Biochemist: The target is a DsbA family protein: MPHRPSRRDVMTAATASMLVLALPRAAAAEPYMEDVALGADDAPVTVIEYASFTCPHCAAFHVNTWPEIKKAYVDTGKVRFILREVYFDRYGLWASMVARCGGEAGFYPMADQFLKKQDQWSRSQDIAAEIQKIGRLNGLSAEAINACLSDQDYAKALIERYQNFATADDVRSTPSFLINGEKHTGNLSAEEFSALLDKHL

The starting binder, a nanobody numbered sequentially along its chain, is: EVQLLESGGGEVQPGGSLRLSCAASGFTFSNYDMSWYRQAPGKQREWVSHIDKNGRTNYAESVKGRFTISRDNAKNTLYLQMSSLRAEDTAVYYCARDSWDTPSTADVWGQGTLVTVKP

Predicted structure:
């Protein structure tokens, strides 16, 4: 006959599970490795932007074009938007490591700061200090940031993710966009970008 | 064949100074970024400092202002000047070579040198 003392076993197992939440988890940064999407999941148009945090044209797009596109298309449910990082240098990787360090919800707020403040941090005498400052101003502790920047497996996973995506989509420059799979390159004006999006609506 | 060999560790009083060296061989040292990491007992290895191939330096917040990374490309040697040492700086210090042509991720490690700051 099978053993069935399940009620006591369940309560004992549940109690043991709660003990796993011990104090040392203060350093538990849980980086988010997947695509982070903005906008409605069922939007008729999907836009993937390939961008480097150290690319001046990517920063220019985010300052001059992105606010209007987000407001008119992403916030209105017409576009689902995904930013995919491209790494031309270590400093762009470090920015990405910090941007993803605090989880999914932190990614776009931090990506926005890295792109808006690109001249400040990427041309600093101490780039790591500026990257860490952006992380701290967006709610990460100094300990969490250093844990993420110290994590070699995390860095390797981000590099492999970028290499796989960029190879699959033949990404050779930034910014590059896939609009429902149709590739477009360069820093586009809001008018130019809107015209491309409207063709898919 | 690619080797990194750290030296200069030892015991020091709080507030003291040490200079670590890392002798590199088997690769073109001047073409690579270099880093220092450390690992205290019972803790994860943590990044300390980085110097790129052009000499730009970067520091973890916990060491900024106390530690200075430098390189001598003619001697294939990386340095870490540590000052105002504290008990929490006690660790094995590792020299690391960052990946060539790619974002920074260490691909070659030294065997480490122990720094002990007496309480």
């Amino acid at each position: 006959m099978p053993h069935r003392p399940s009620r006591r076993d369940v309560m004992t197992a549940a109690t043991a599970s709660m003990l796993v939440l011990a104090l040392p988890r203060a350093a538990a940064a849980e980086p988010y490795m997947e695509d982070v999407a903005l906008g409605a999941d069922d939007a008729p148009v999907t836009v993937i932007e390939y961008a480097s945090f150290t690319c001046p044209h990517c920063a220019a797009f985010h300052v001059n074009t992105w606010p209007e596109i987000k407001k008119a298309y992403v916030d209105t449910g017409k576009v689902r938007f995904i930013l995919r990082e491209v790494y031309f240098d270590r400093y762009g990787l470090w920015a990405s490591m910090v941007a993803r360090c605090g989880g999914e919800a932190g990614f776009y707020p931090m990506a926005d700061q890295f792109l808006k403040k690109q001249d400040q941090w990427s041309r600093s005498q101490d780039i790591a200090a500026e990257i860490q400052k952006i992380g701290r101003l967006n709610g990460l502790s100094a300990e969490a940031i250093n844990a993420c920047l110290s994590d070699q497996d995390y860095a390797k996973a981000l590099i492999e993710r970028y290499q796989n995506f960029a190879t699959a989509d033949d990404v050779r420059s930034t910014p590059s966009f896939l609009i429902n799979g149709e590739k477009h390159t360069g820093n586009l004006s809001a008018e130019e970008f809107s015209a491309l999006l409207d063709k898919h609506l | 064949e690619v080797q990194l060999l750290e030296s200069g560790g030892g015991e020091v009083q709080p507030g003291g100074s040490l200079r670590l060296s890392c002798a590199a061989s088997g690769f073109t040292f001047s073409n690579y970024d270099m880093s220092w990491y450390r690992q205290a007992p019972g803790k994860q290895r943590e990044w300390v400092s980085h110097i790129d191939k052009n000499g730009r330096t970067n520091y973890a917040e916990s060491v900024k202002g106390r530690f200075t990374i430098s390189r001598d490309n003619a001697k294939n040697t990386l340095y870490l000047q540590m000052s105002s040492l504290r008990a929490e700086d006690t660790a094995v210090y590792y020299c690391a070579r960052d990946s060539w042509d790619t974002p920074s991720t260490a691909d070659v490690w030294g065997q480490g040198t122990l720094v002990t700051v007496k309480p």

Structural biologist: All structures and changes in binding here are predictions, not measurements.

Biochemist: Binder D33 forms a salt bridge with target R90, binder H50 rests against target R90 and W94, and binder N58 contacts target Y91, W94, I127 and A128. Which way does binding move with D33R/H50F/N58D?

Structural biologist: Sharply downward in the prediction, with no reliable pose. Arginine may repel target R90, but the three effects cannot be separated here.

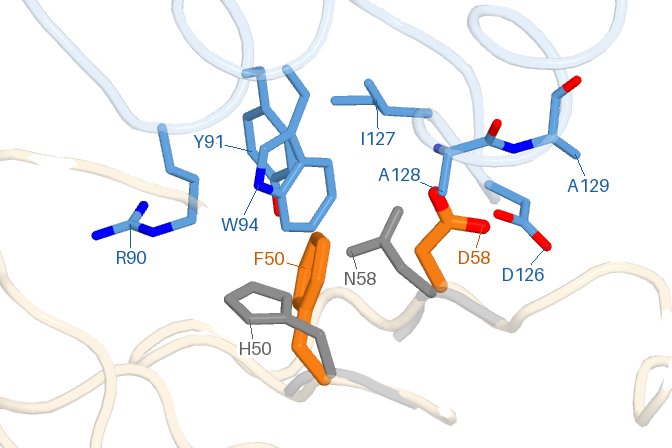
N58D and H50F overlaid on the template pose, with old side chains gray, new ones orange and target residues, including R90, Y91 and W94, blue. Only one of the repeated predictions is pictured each time, with dashes for its possible hydrogen bonds; the text counts only contacts that most of the models share.

Biochemist: Binder N58, in CDR2, hydrogen-bonds to target Y91 and the backbone of I127 and A128. Does the N58Q variant lose affinity?

Structural biologist: Yes, predicted affinity is lost. Glutamine keeps the backbone bonds, but neither it nor binder D52 now hydrogen-bonds to target Y91. The extra methylene probably upsets that geometry.

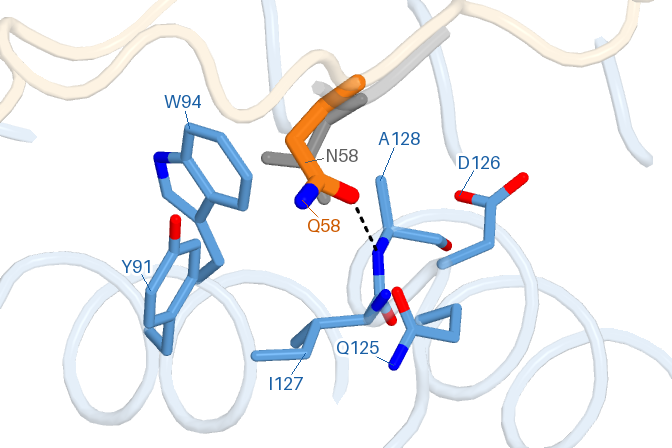
N58Q beside target Y91, W94, I127 and A128.

Biochemist: Binder H50, in CDR2, lies against target R90 and W94. Is binding better with H50K?

Structural biologist: No, it is predicted to be far worse, and no dependable pose emerges. Lysine likely sacrifices ring packing while bringing positive charge close to target R90.

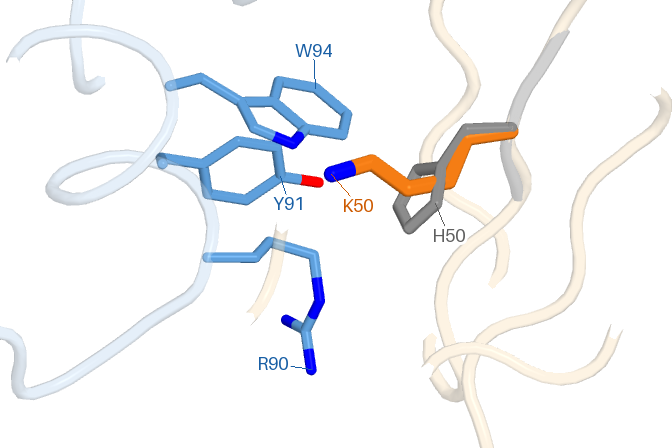
H50K overlaid on the template pose near target R90, Y91 and W94.

Biochemist: Binder S104, in CDR3, grazes target R90 and L93. S104N would impair recognition: true or false?

Structural biologist: True, modelled recognition is severely impaired, leaving the pose uncertain. The loop may lack room for the larger amide.

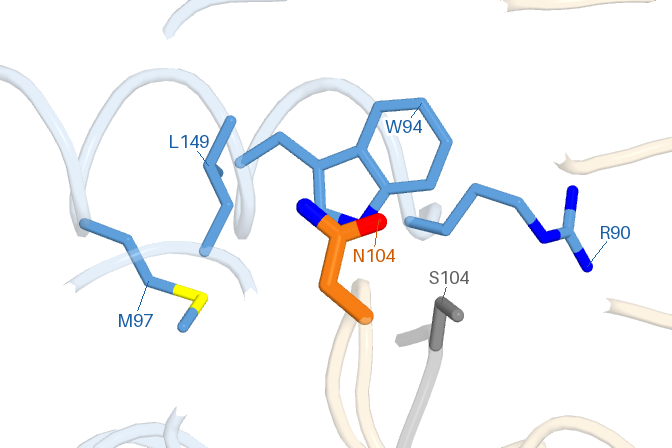
S104N overlaid on the template pose near target R90, W94 and L149.

Biochemist: Binder N54 in CDR2, and D101 and T102 in CDR3, make no lasting target contact. Is N54S/D101K/T102S worse at binding than our template, the best design so far?

Structural biologist: No, it is predicted to be better and becomes the template. Binder S102 hydrogen-bonds to target Q163, while binder S54 and K101 remain unengaged. That bond may help, though no substitution is isolated.

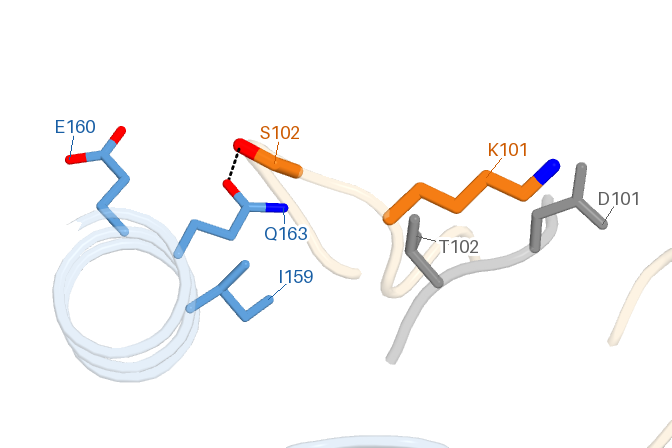
T102S and D101K near target I159, E160 and Q163, with the old binder overlaid on the new pose.

Biochemist: Binder S99, in CDR3, only brushes target R90. In which direction does S99W take binding?

Structural biologist: Downward: computed binding deteriorates greatly, without a trustworthy pose. The bulky indole may crowd the loop around target R90.

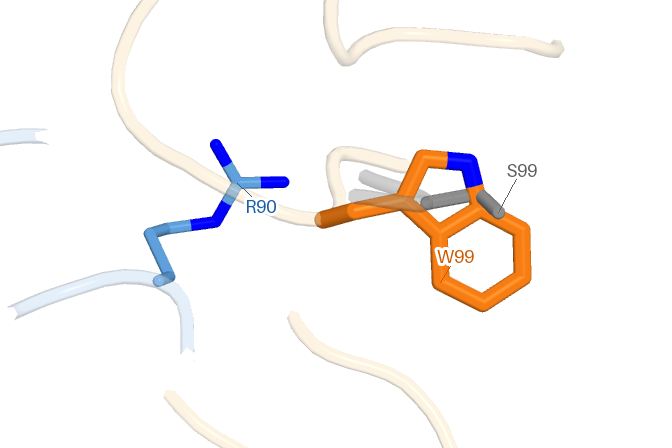
S99W overlaid on the template pose beside target R90.

Biochemist: Binder N58 bonds to target Y91, I127 and A128, binder S102 to target Q163, and binder T105 to target Q152 and, through its own backbone, R90. Does N58Q/S102G/T105L lose affinity?

Structural biologist: Yes, much predicted affinity is lost. Binder Q58 again lacks the bond to target Y91, G102 merely skims target I159 and Q163, and L105 trades hydrogen bonds for packing against target A155 and I159. Binder H50 gains a bond to target R90, but E61 loses one to target Q132. The polar losses probably add up.

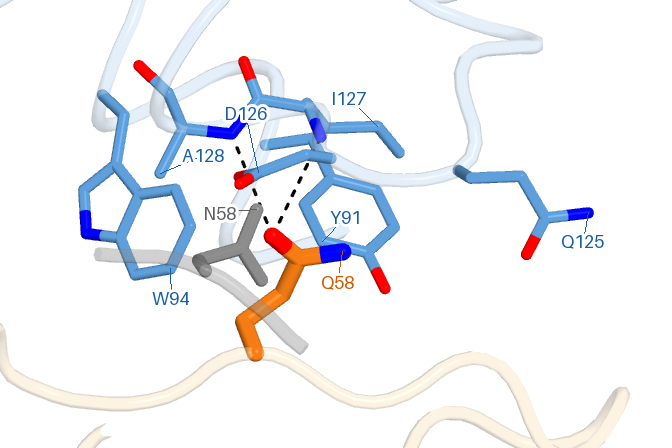
N58Q among target Y91, W94, I127 and A128.

Biochemist: Binder D52, in CDR2, hydrogen-bonds to target Y91. Does the nanobody bind better with D52S?

Structural biologist: No, far worse in the model. Serine makes no stable contact, and binder N58 loses its bond to the target I127 backbone. New contacts from binder H50 to target R90 and binder R56 to target Y91 do not compensate. Aspartate's reach probably helps organize this patch.

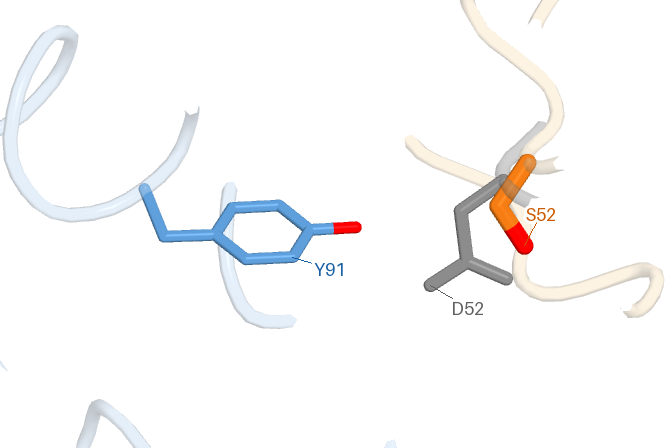
D52S beside target Y91.

Biochemist: Binder N58 hydrogen-bonds to target Y91, I127 and A128. Would it be true that N58D alone impairs recognition?

Structural biologist: True, predicted recognition suffers badly, and no pose is convincing. Aspartate is similar in size but charged and unable to donate a side-chain hydrogen bond, suggesting that the amide matters.

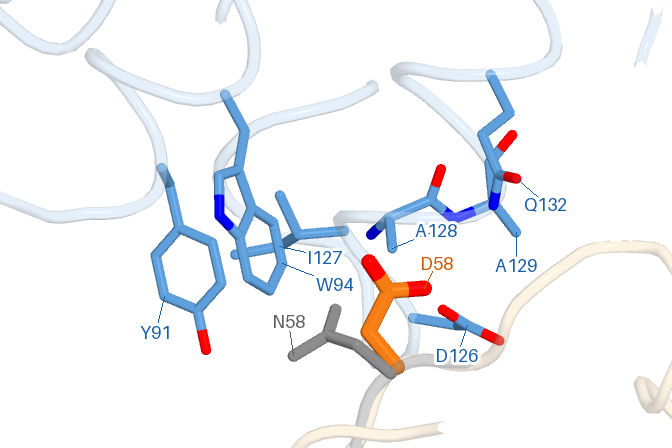
N58D overlaid on the template pose near target Y91, W94, I127 and A128.

Biochemist: Besides those bonds, binder N58 nestles against target W94 and A128. Is the N58V variant worse than the template?

Structural biologist: Yes, expected binding is far worse, with no reliable placement. Valine's branched, nonpolar side chain presumably cannot replace the hydrogen bonds.

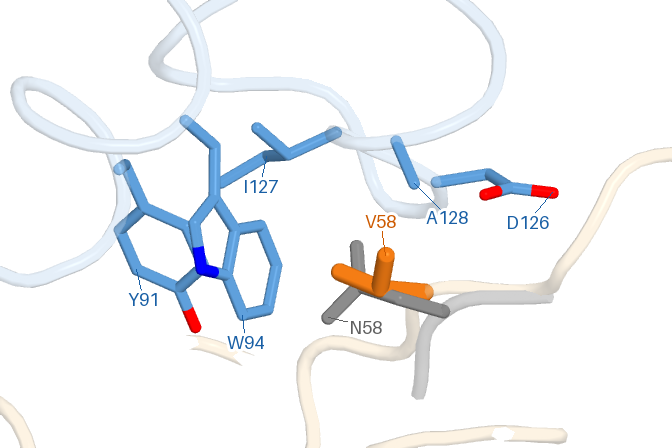
N58V near target Y91, W94, I127 and A128.

Biochemist: Binder D98, in CDR3, lies against target R90 in a salt bridge. Which way does binding go with D98T?

Structural biologist: Downward: predicted binding deteriorates. Threonine hardly reaches target R90, and although binder D33 now leans on that arginine, losing the charge pair is the likely cost.

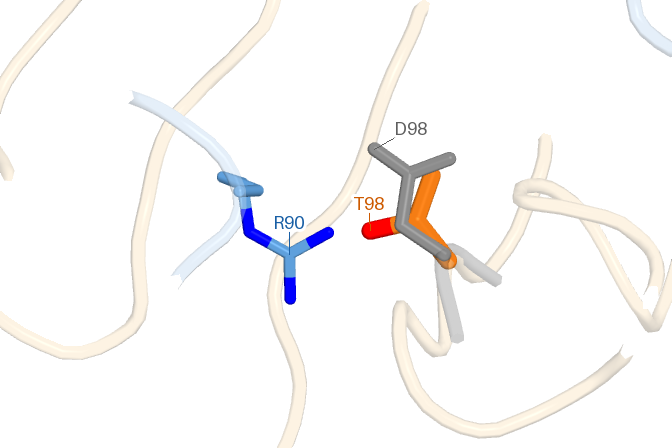
D98T beside target R90.

Biochemist: Binder P103, in CDR3, rests on target K156. Does the P103H variant lose affinity?

Structural biologist: No, it gains predicted affinity and becomes the template. Histidine has no persistent target contact, while binder framework residue E46 gains a hydrogen bond to target N146. The local contacts do not explain the gain.

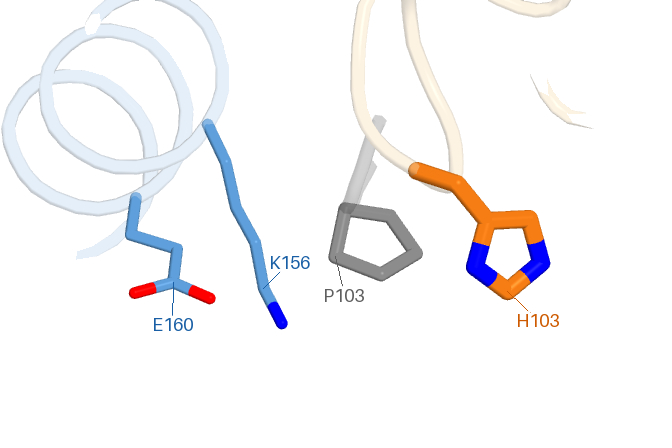
P103H near target K156 and E160.

Biochemist: In the binder's CDR2, R56 lies against target I127, T57 grazes target Q125 and D126, and N58 bonds to target Y91 and A128. Is binding better with R56G/T57V/N58T?

Structural biologist: No, far worse by prediction, with the pose unresolved. Losing the amide and the arginine's packing could both contribute.

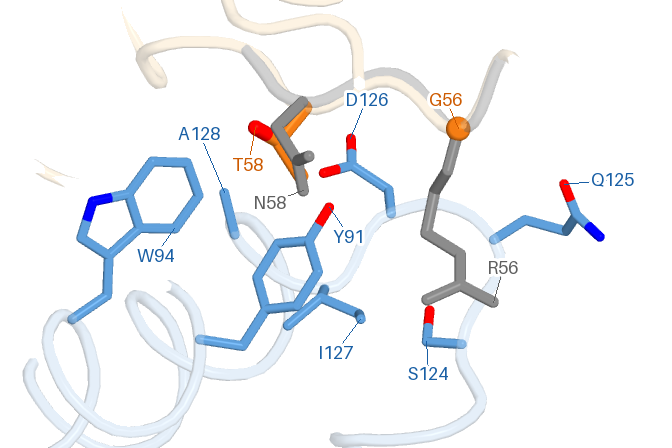
N58T and R56G overlaid on the template pose near target Y91, W94 and I127.

Biochemist: Binder S104 now lightly touches target Q152. S104G would impair recognition: true or false?

Structural biologist: False, predicted recognition improves, and this becomes the template. Glycine brushes target L93, Q152, A155, K156 and I159. Target Q152 gains a bond to the binder's H103 backbone and packing from T105, losing its bonds to binder Y37 and T105. Binder E61 also loses packing against target R136. Glycine's small size or flexibility may let CDR3 settle against the helix.

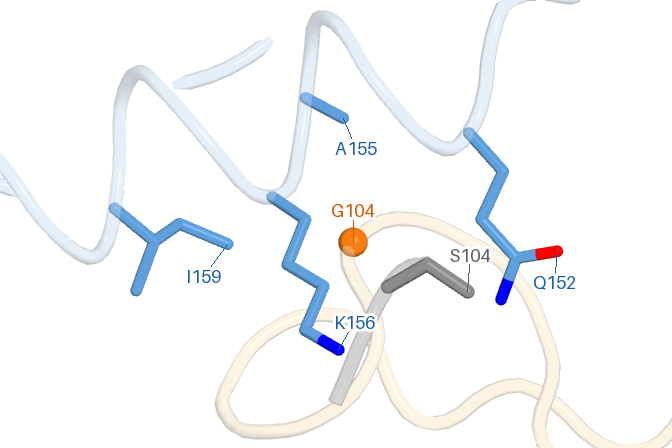
S104G beside target Q152, A155, K156 and I159.

Biochemist: Binder N58 bonds to target Y91, I127 and A128 in this template. Is N58Y worse at binding?

Structural biologist: Yes, far worse in the calculation, with no credible pose. The ring is probably too large for a site suited to a short amide.

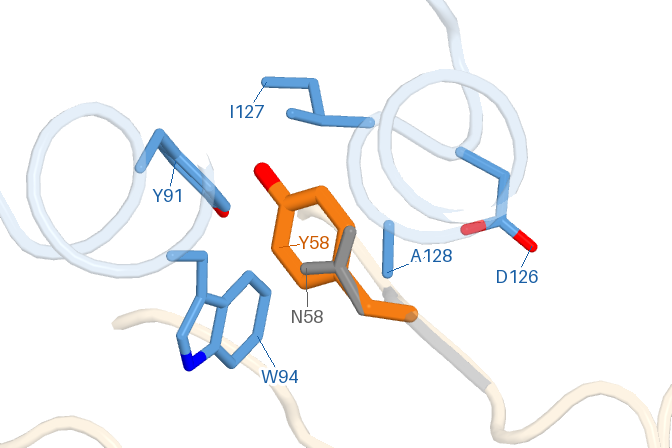
N58Y overlaid on the template pose near target Y91, W94, I127 and A128.

Biochemist: Binder T57 skims target Q125 and D126, binder S102 now lacks a steady partner, and binder G104 brushes target L93 and the Q152 helix. Which direction does binding take with T57I/S102G/G104R?

Structural biologist: Steeply downward, as modelled. Binder I57 keeps the light contacts, G102 grazes target I159 and Q163, and R104 bonds to the target Y87 backbone and, through its own backbone, to target R90. Target Q152 regains binder Y37 but loses the H103 bond and T105 packing. Arginine may displace the loop, though its effect is not isolated.

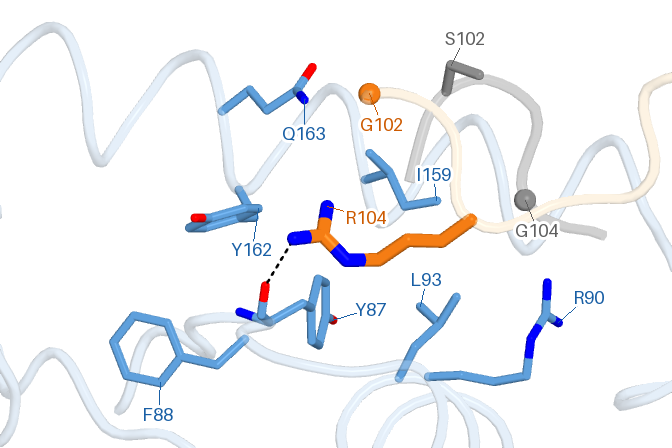
G104R and S102G near target Y87, R90, I159 and Q163, with the old binder overlaid on the new pose.

Biochemist: The backbone of binder H103 hydrogen-bonds to target Q152. Does H103L lose affinity?

Structural biologist: Yes, computed affinity falls. Leucine settles against target Y87 and the backbone bond disappears. Target Q152 loses packing from binder T105 while gaining contacts with binder Y37 and W109. The hydrophobic side chain may draw the loop into a less favorable position.

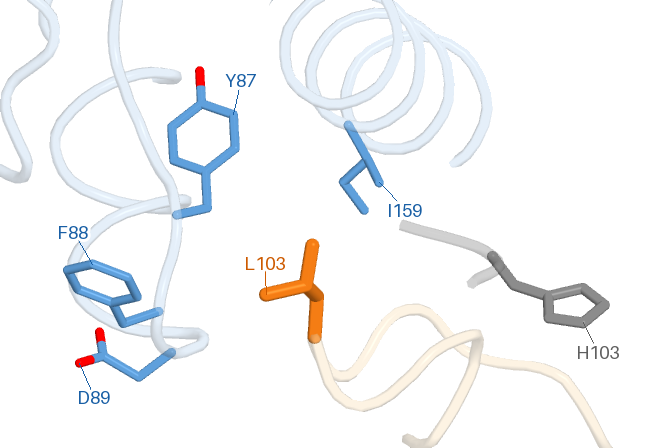
H103L near target Y87, F88 and I159, with the old binder overlaid on the new pose.

Biochemist: Which design is best overall?

Structural biologist: The one carrying N54S/D101K/T102S/P103H/S104G, predicted to bind far better than the start, with a confidently modelled interface: EVQLLESGGGEVQPGGSLRLSCAASGFTFSNYDMSWYRQAPGKQREWVSHIDKSGRTNYAESVKGRFTISRDNAKNTLYLQMSSLRAEDTAVYYCARDSWKSHGTADVWGQGTLVTVKP

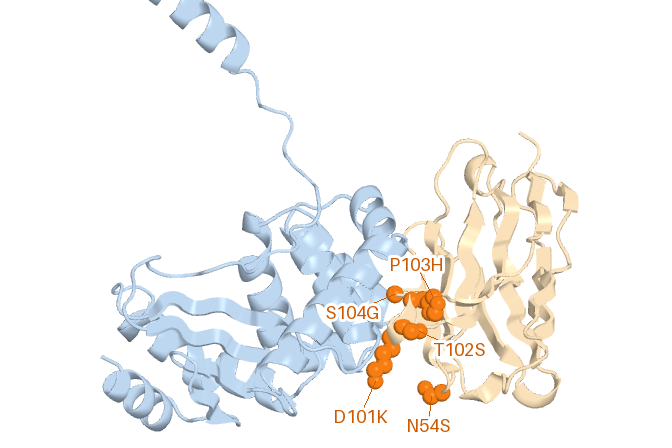
The final complex, with the target pale blue, the binder pale orange and side chains that differ from the start as orange spheres.

Biochemist: What does this target want from a binder?

Structural biologist: The predictions favor precise polar contacts in CDR2: asparagine at binder position 58 for target Y91 and the I127 and A128 backbone, and aspartate at binder 52 for the same tyrosine. Around target R90, they favor keeping the binder's H50 ring and D98 negative charge. Along the target's Q152 helix, they prefer glycine at binder 104 and histidine at 103.

The model also places binder W100 against target Y87 through R90 and L93, binder W47 against target W94, A128 and S150, and binder E61 in a salt bridge with target R136, although no variant tests these.

The predictions argue against replacing binder N58, even conservatively, removing the acids at 52 or 98, putting lysine at 50 or leucine at 103, and adding bulk at 99 or 104, where light contact need not mean spare room.